# A nanobody interface on a gammaproteobacterial lipoprotein

The target, a lipoprotein from Gammaproteobacteria (possibly just one domain of it): MERRAFTSLLCLMLLGFQAQASSTYRCNSRLVSLEATTTEVRSKCGEPASSSLVGYKEVIDDYGYRQEVAVEEWIYGPNHGMLHFLRFEGSRLRGIRSRRGN

The starting nanobody: QVQLQESGGGLVQPGGSLRLSCAASGDVSTIRLMGWYRQSPGKQRELVATIDKKGNTFHVYSVKGRFTISRENAKNAWYLQMNSLKPEDTGVYYCHAYLRKYSSSWGQGTQVTVSS

The site included strand residues A49 to S52, the neighbouring E72, and a patch formed by P78, M82, L83 and R99 to N102. Initially, the nanobody's CDR1 and CDR3 lay along the strand, while CDR2 covered the patch. Numbering runs sequentially along each chain and follows no antibody scheme.

All structures and outcomes here were computed, and no affinity was measured. Each trial altered the template, meaning the best design so far, and was compared with it. Changes always refer to nanobody residues.

## The strand edge and its flanking loops

Trial 1 combined L33->Y and Y102->H and was predicted to be deleterious. L33 in CDR1 had rested on target S50, and Y102 in CDR3 had made a backbone hydrogen bond with target L53. The variant could not be placed reliably, so its contacts were unknown. Histidine keeps the same backbone groups, so the old bond alone offered no explanation.

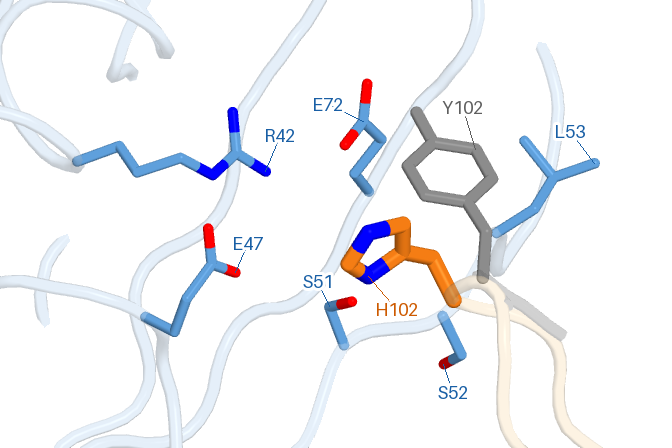
Y102->H overlaid on the template's pose near target S51, S52, L53 and E72, with the old side chain gray, the new one orange and target residues blue. Here and below, any dashes link polar atoms that lie close in one sampled model; some don't hold up in repeat predictions, and the text doesn't count them.

Trial 2, R32->Y with S104->A, came out behind in the prediction. R32 in CDR1 had hydrogen-bonded to the backbone of target A49, while S104 in CDR3 only grazed target S52 and L53. No dependable pose emerged. A rigid ring may have been unable to reach that backbone as arginine had.

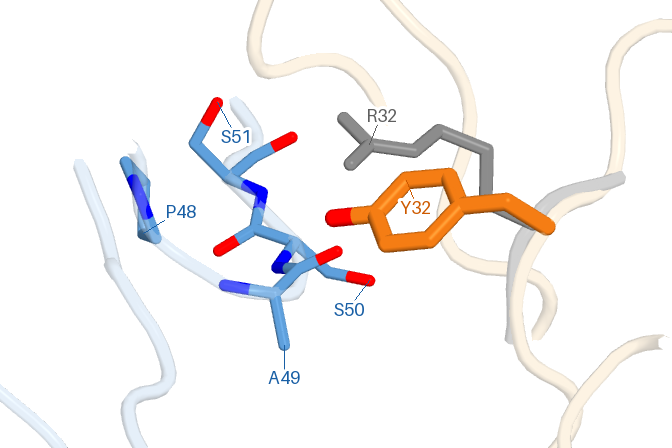
R32->Y overlaid on the template's pose beside target P48, A49 and S50.

In trial 3, the CDR2 changes T57->Y and F58->Q were predicted to weaken binding. T57 had been marginal, but F58 had spread across target P78, M82, L83 and R99 to N102. The new arrangement was uncertain, though polar glutamine seemed a poor substitute for a ring on this partly hydrophobic surface.

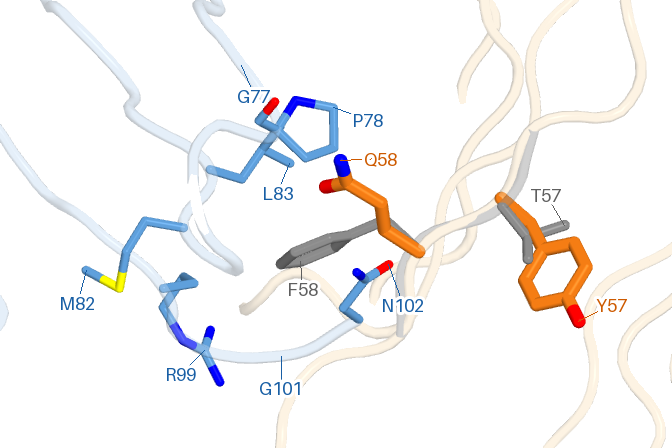
F58->Q and T57->Y overlaid on the template's pose near target P78, M82, L83 and N102.

Trial 4 introduced Y98->D and Y102->F in CDR3 and was inferior by the score. Y98 had lain against target S50, S52 and I75 and hydrogen-bonded to target E73. The complex was not modelled convincingly. Aspartate removed the ring and may have brought a negative charge too near that glutamate.

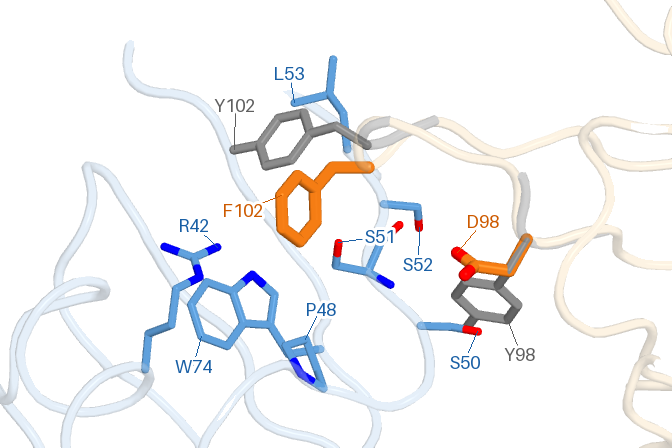
Y102->F and Y98->D overlaid on the template's pose along target S50 to L53.

With L33->I and T57->L, trial 5 was predicted to bind more weakly. Isoleucine branches closer to the backbone than leucine, which could have disturbed the fit against target S50, and position 57 lost its hydroxyl. Without a trustworthy pose, the cause stayed open.

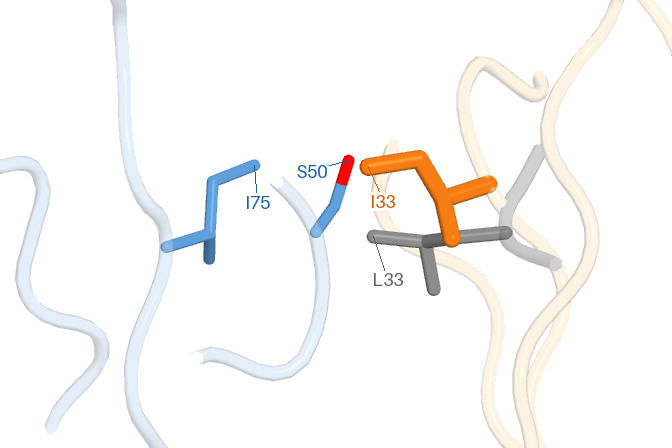
L33->I beside target S50 and I75.

## CDR2 and the surface around target P78

Trial 6 brought together D52->N, F58->W and Y98->F and came out far ahead in the prediction. The nanobody shifted on the target. W58 still covered target P78, M82 and L83 and added a hydrogen bond to the backbone of target R99, which tryptophan's ring NH allows and phenylalanine cannot make. In CDR2, N52 and the unchanged N56 now hydrogen-bonded to the backbone of target P78, where D52 had made no lasting contact.

F98 kept only its packing on target S50. The nanobody's L33 moved to target A49, and its Y102 gained a hydrogen bond to target E72, while framework L47 and Y61 lost their contacts with target F85 and R100. No single change could take the credit, and all three entered the template.

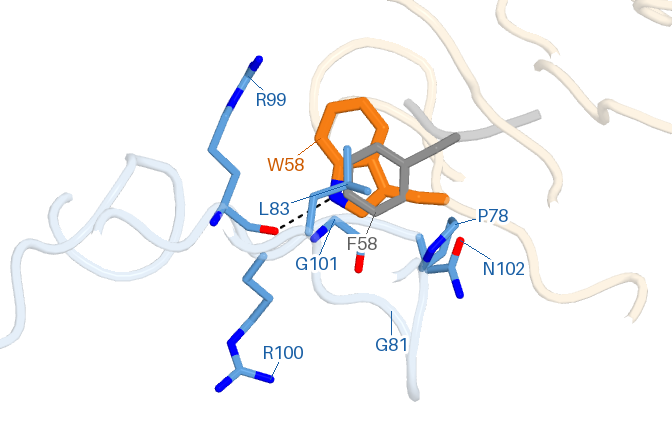
F58->W among target P78, G81, L83 and R99.

Trial 7, pairing L33->Y with Y102->W, was predicted to be strongly deleterious. In the new template, Y102 lay against target S51 and S52, with a backbone hydrogen bond to S51 besides its bond to E72. The variant found no reliable placement. Both replacements were bulkier, and tryptophan lacked the hydroxyl suited to that glutamate.

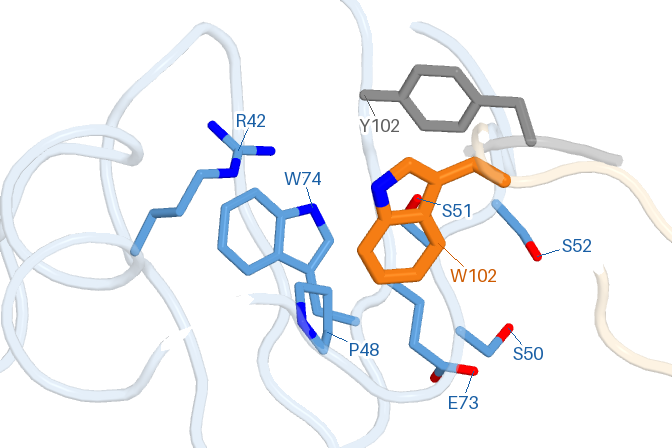
Y102->W overlaid on the template's pose near target R42, S51, S52 and W74.

W58->V and Y102->N left trial 8 far behind in the prediction. Valine was probably too small to span target P78 to R99 and had no side-chain donor, while asparagine was probably too short to stand in for tyrosine at target E72. The binding mode remained unresolved.

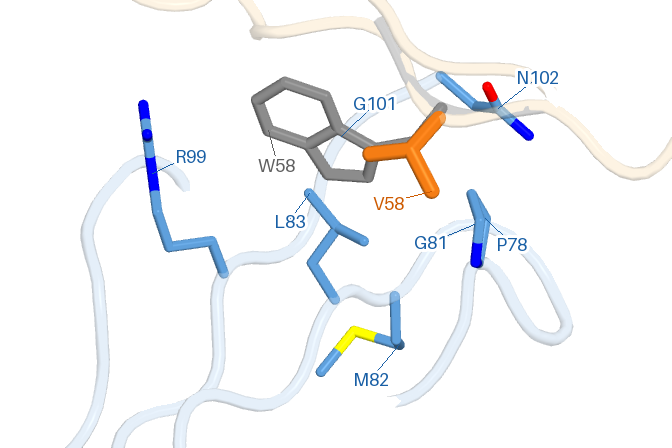
W58->V overlaid on the template's pose facing target P78, M82, L83 and R99.

Trial 9 made N52->K and N56->Q and was predicted to bind much more weakly. Both asparagines had touched target P78 and hydrogen-bonded to its backbone. The longer replacements could still donate hydrogen bonds but may have overshot that position, although no credible pose was available to confirm it.

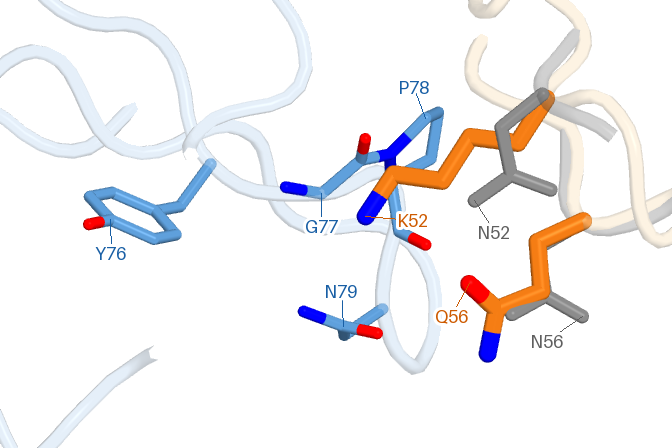
N52->K and N56->Q overlaid on the template's pose beside target G77, P78 and N79.

Trial 10, W58->F with Y102->R, was far inferior by the score. Restoring phenylalanine removed the side-chain donor for the backbone of target R99. Arginine might in principle have paired with target E72, but target R42 was also nearby and could have repelled it. The prediction did not settle on a pose.

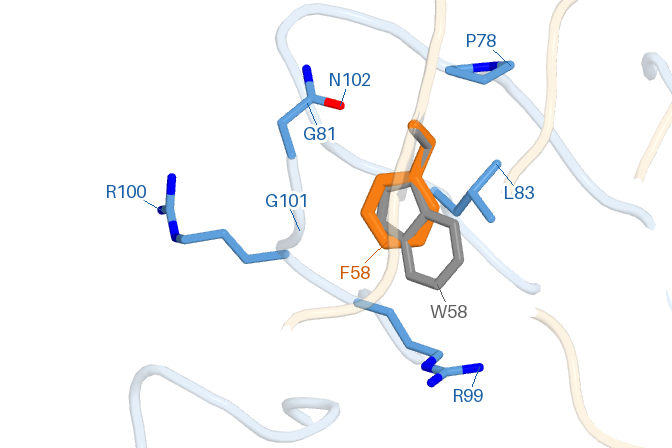
W58->F overlaid on the template's pose near target P78, L83 and R99.

## The rim of the interface

In trial 11, T57->N and Y102->R were predicted to weaken binding greatly. T57 had bonded to target N102 through its backbone, which asparagine could also do. Arginine again displaced the ring that had lain on target S51 and S52 and bonded to E72, though the new contacts could not be established.

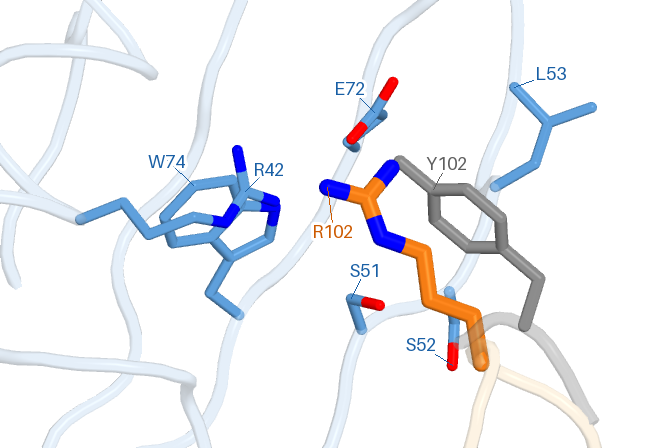
Y102->R overlaid on the template's pose near target R42, S52 and E72.

Trial 12 combined R32->N with T57->N and was predicted to be beneficial. R32 had by then only brushed target E47 to A49, whereas the shorter N32 sat against A49 and hydrogen-bonded to its backbone. N57 lost the bond to target N102 and made only light contacts. The nanobody's T50 settled onto target P78 and L83, while N52 and N56 gave up their hydrogen bonds to P78.

Both changes joined the template. Since T57->N was tolerated here, Y102->R became the likelier liability in trial 11.

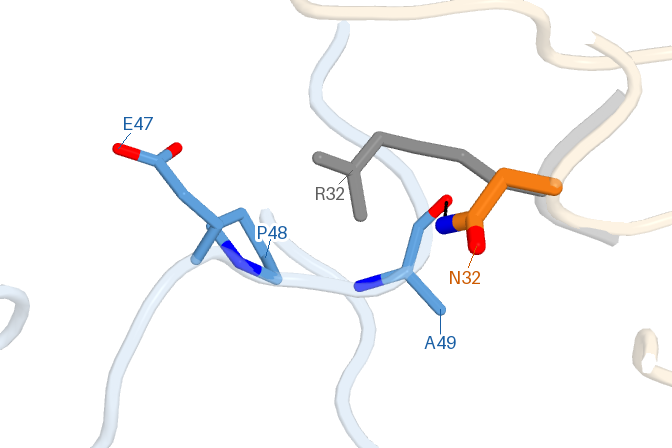
R32->N beside target E47, P48 and A49.

Trial 13 carried L33->R, N57->K and W58->Y and came out far behind in the prediction. L33 and N57 had only skimmed the target, but their replacements added long, positive side chains to an interface that already included target R99 and R100. Tyrosine's donor also sits differently from tryptophan's and may have missed the R99 backbone. No reliable model distinguished these possibilities.

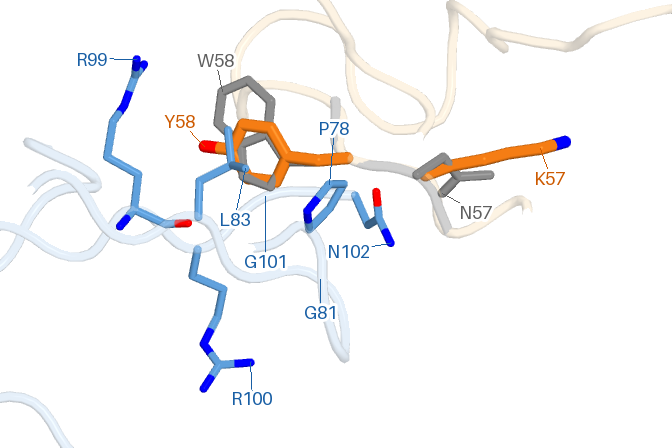
W58->Y and N57->K overlaid on the template's pose near target P78, L83, R99 and N102.

With N32->M, N52->Y and F98->I, trial 14 was predicted to bind far more weakly. Methionine could not reproduce the side-chain hydrogen bond to target A49, tyrosine may have crowded target P78, and isoleucine removed the flat ring from target S50. The placement was too doubtful to single one out.

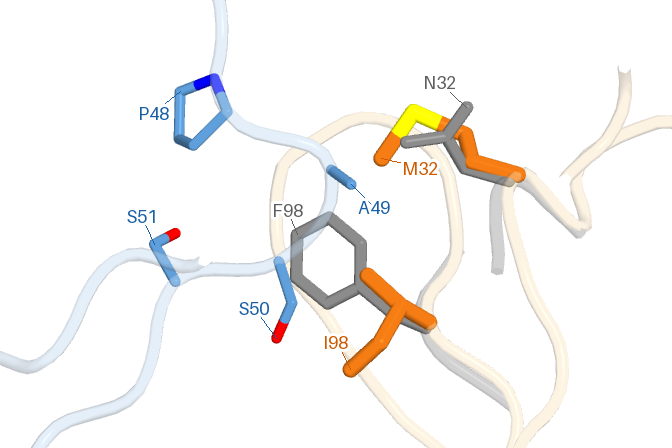
F98->I and N32->M overlaid on the template's pose along target P48 to S51.

Trial 15, comprising N32->K, W58->Y and Y102->F, was predicted to be highly deleterious. It altered residues that had hydrogen-bonded to target A49, R99 and E72, respectively, and gave no dependable complex. Keeping aromatic rings at 58 and 102 was not sufficient in this combination.

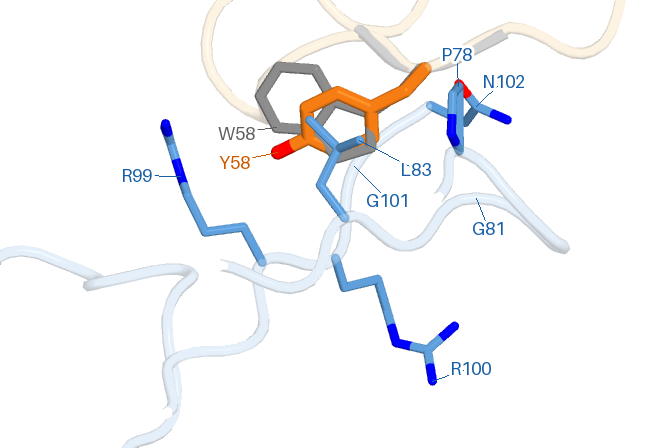
W58->Y overlaid on the template's pose near target P78, G81, L83 and R99.

## The strand contacts and the CDR2 margins

Trial 16, L33->M with R100->G, was predicted to be neutral. M33 rested on target A49, which leucine had only grazed, but the nanobody's N32 lost its hydrogen bond there, perhaps cancelling the gain. In CDR3, R100 had held no persistent contact, and glycine merely brushed target S51. The template was kept.

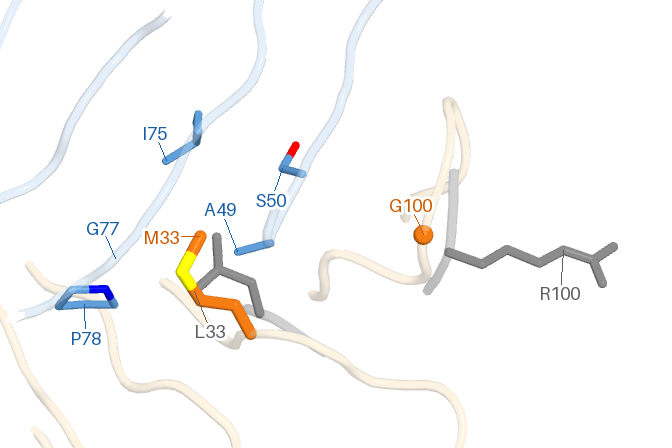
L33->M and R100->G, with target A49, S50, I75 and P78.

Trial 17 paired N52->S with Y102->F and was far inferior by the score. F102 still lay on target S51, S52 and E72 and now reached L53, but without a hydroxyl it lost the hydrogen bond to E72. The smaller serine no longer held target P78. The nanobody's N32 also lost its bond to target A49, and its T50 left target P78 and L83.

Framework L47 and Y61 regained their original contacts, and W58 added a bond to the backbone of target G81, but these did not compensate. The loss was consistent with a role for the tyrosine hydroxyl, though position 52 may have contributed as well.

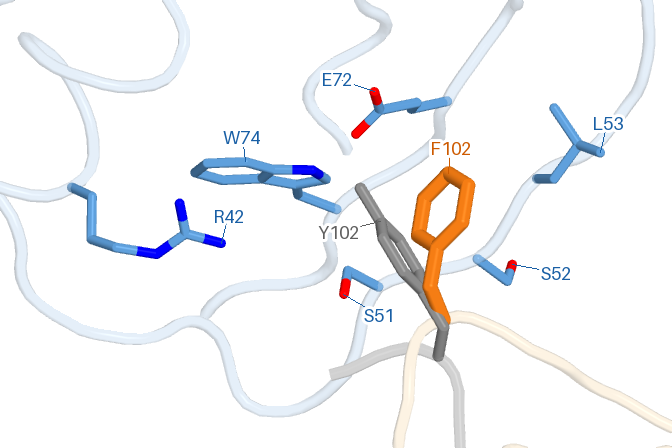
Y102->F near target S51, S52, L53 and E72.

In trial 18, N56->D and F98->Y were predicted to strengthen binding. D56 pressed against target P78, which N56 had only skimmed. Where F98 had touched target S50 alone, Y98 extended across A49 to S51 and hydrogen-bonded to both the backbone and side chain of S51. A hydroxyl-bearing ring plausibly suited this serine-rich strand, although the two changes were not separated.

The nanobody's N32 lost its bond to target A49, and its Y102 lost its packing on target S51 and S52 but stayed bonded to E72. Both changes were carried into the template.

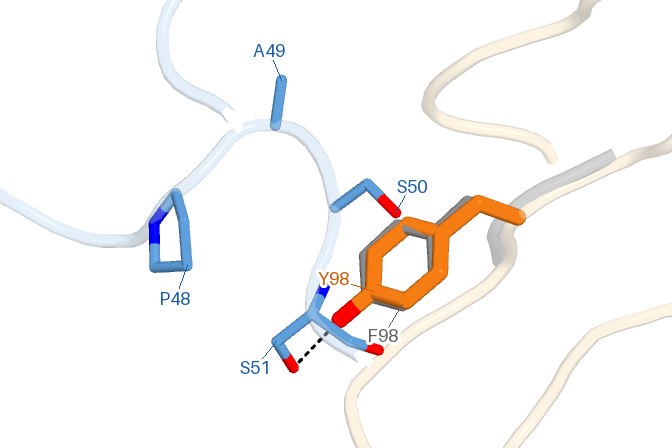
F98->Y along target A49, S50 and S51.

Trial 19 made N52->W and H59->S and was predicted to weaken binding sharply. H59 in CDR2 had held target N102 through both backbone and side-chain hydrogen bonds, and serine was probably too short to preserve them all. Tryptophan may also have been too large beside target P78. The variant's pose was left undetermined.

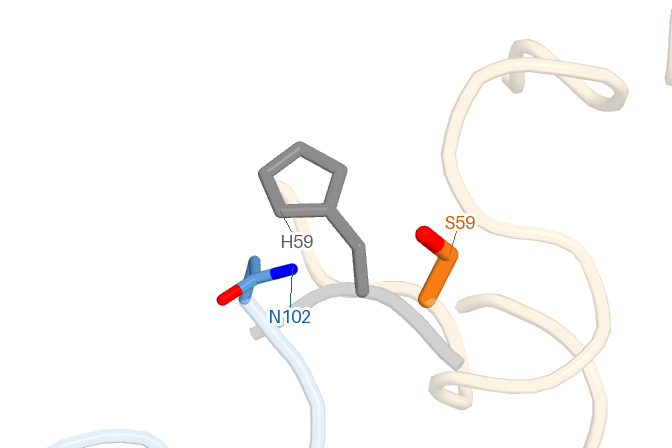
H59->S beside target N102.

## The interface as a whole

The best design was the one from trial 18: QVQLQESGGGLVQPGGSLRLSCAASGDVSTINLMGWYRQSPGKQRELVATINKKGDNWHVYSVKGRFTISRENAKNAWYLQMNSLKPEDTGVYYCHAYLRKYSSSWGQGTQVTVSS

It came out far ahead of the start in the prediction, with a confidently modelled interface. It carried R32->N, D52->N, N56->D, T57->N and F58->W, while position 98 had returned to tyrosine.

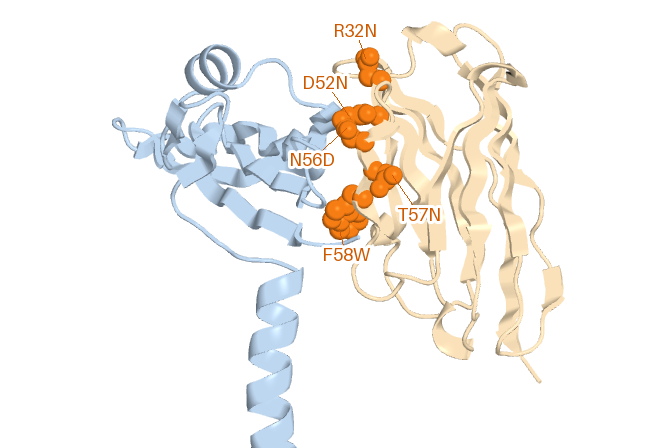
The final complex, with the target pale blue, the nanobody pale orange and side chains that differ from the start as orange spheres.

Because changes always came in groups, the preferences at single positions remain inferences. In CDR2, the predictions favored tryptophan at 58, broad enough to cover target P78, M82 and L83 while bonding to the R99 backbone. They also favored keeping H59 and framework K64 against target N102, with compact polar residues at 50, 52 and 56 around target P78.

Along the strand, the predictions favored tyrosine at 98 for packing and hydrogen bonding to target S51, and tyrosine at 102 for its bond to target E72. Position 33 suited leucine or methionine against target A49. Asparagine was retained at 32 and 57, though neither was a main contact in the end.

The predictions argued against replacing W58 or Y102, even with other aromatics, and against removing the ring at 98 or adding bulk at 33 or 52. Every variant that introduced lysine or arginine fell behind, and the nanobody's K101 remained close to the like-charged target R42, so further positive charge near the interface looked best avoided.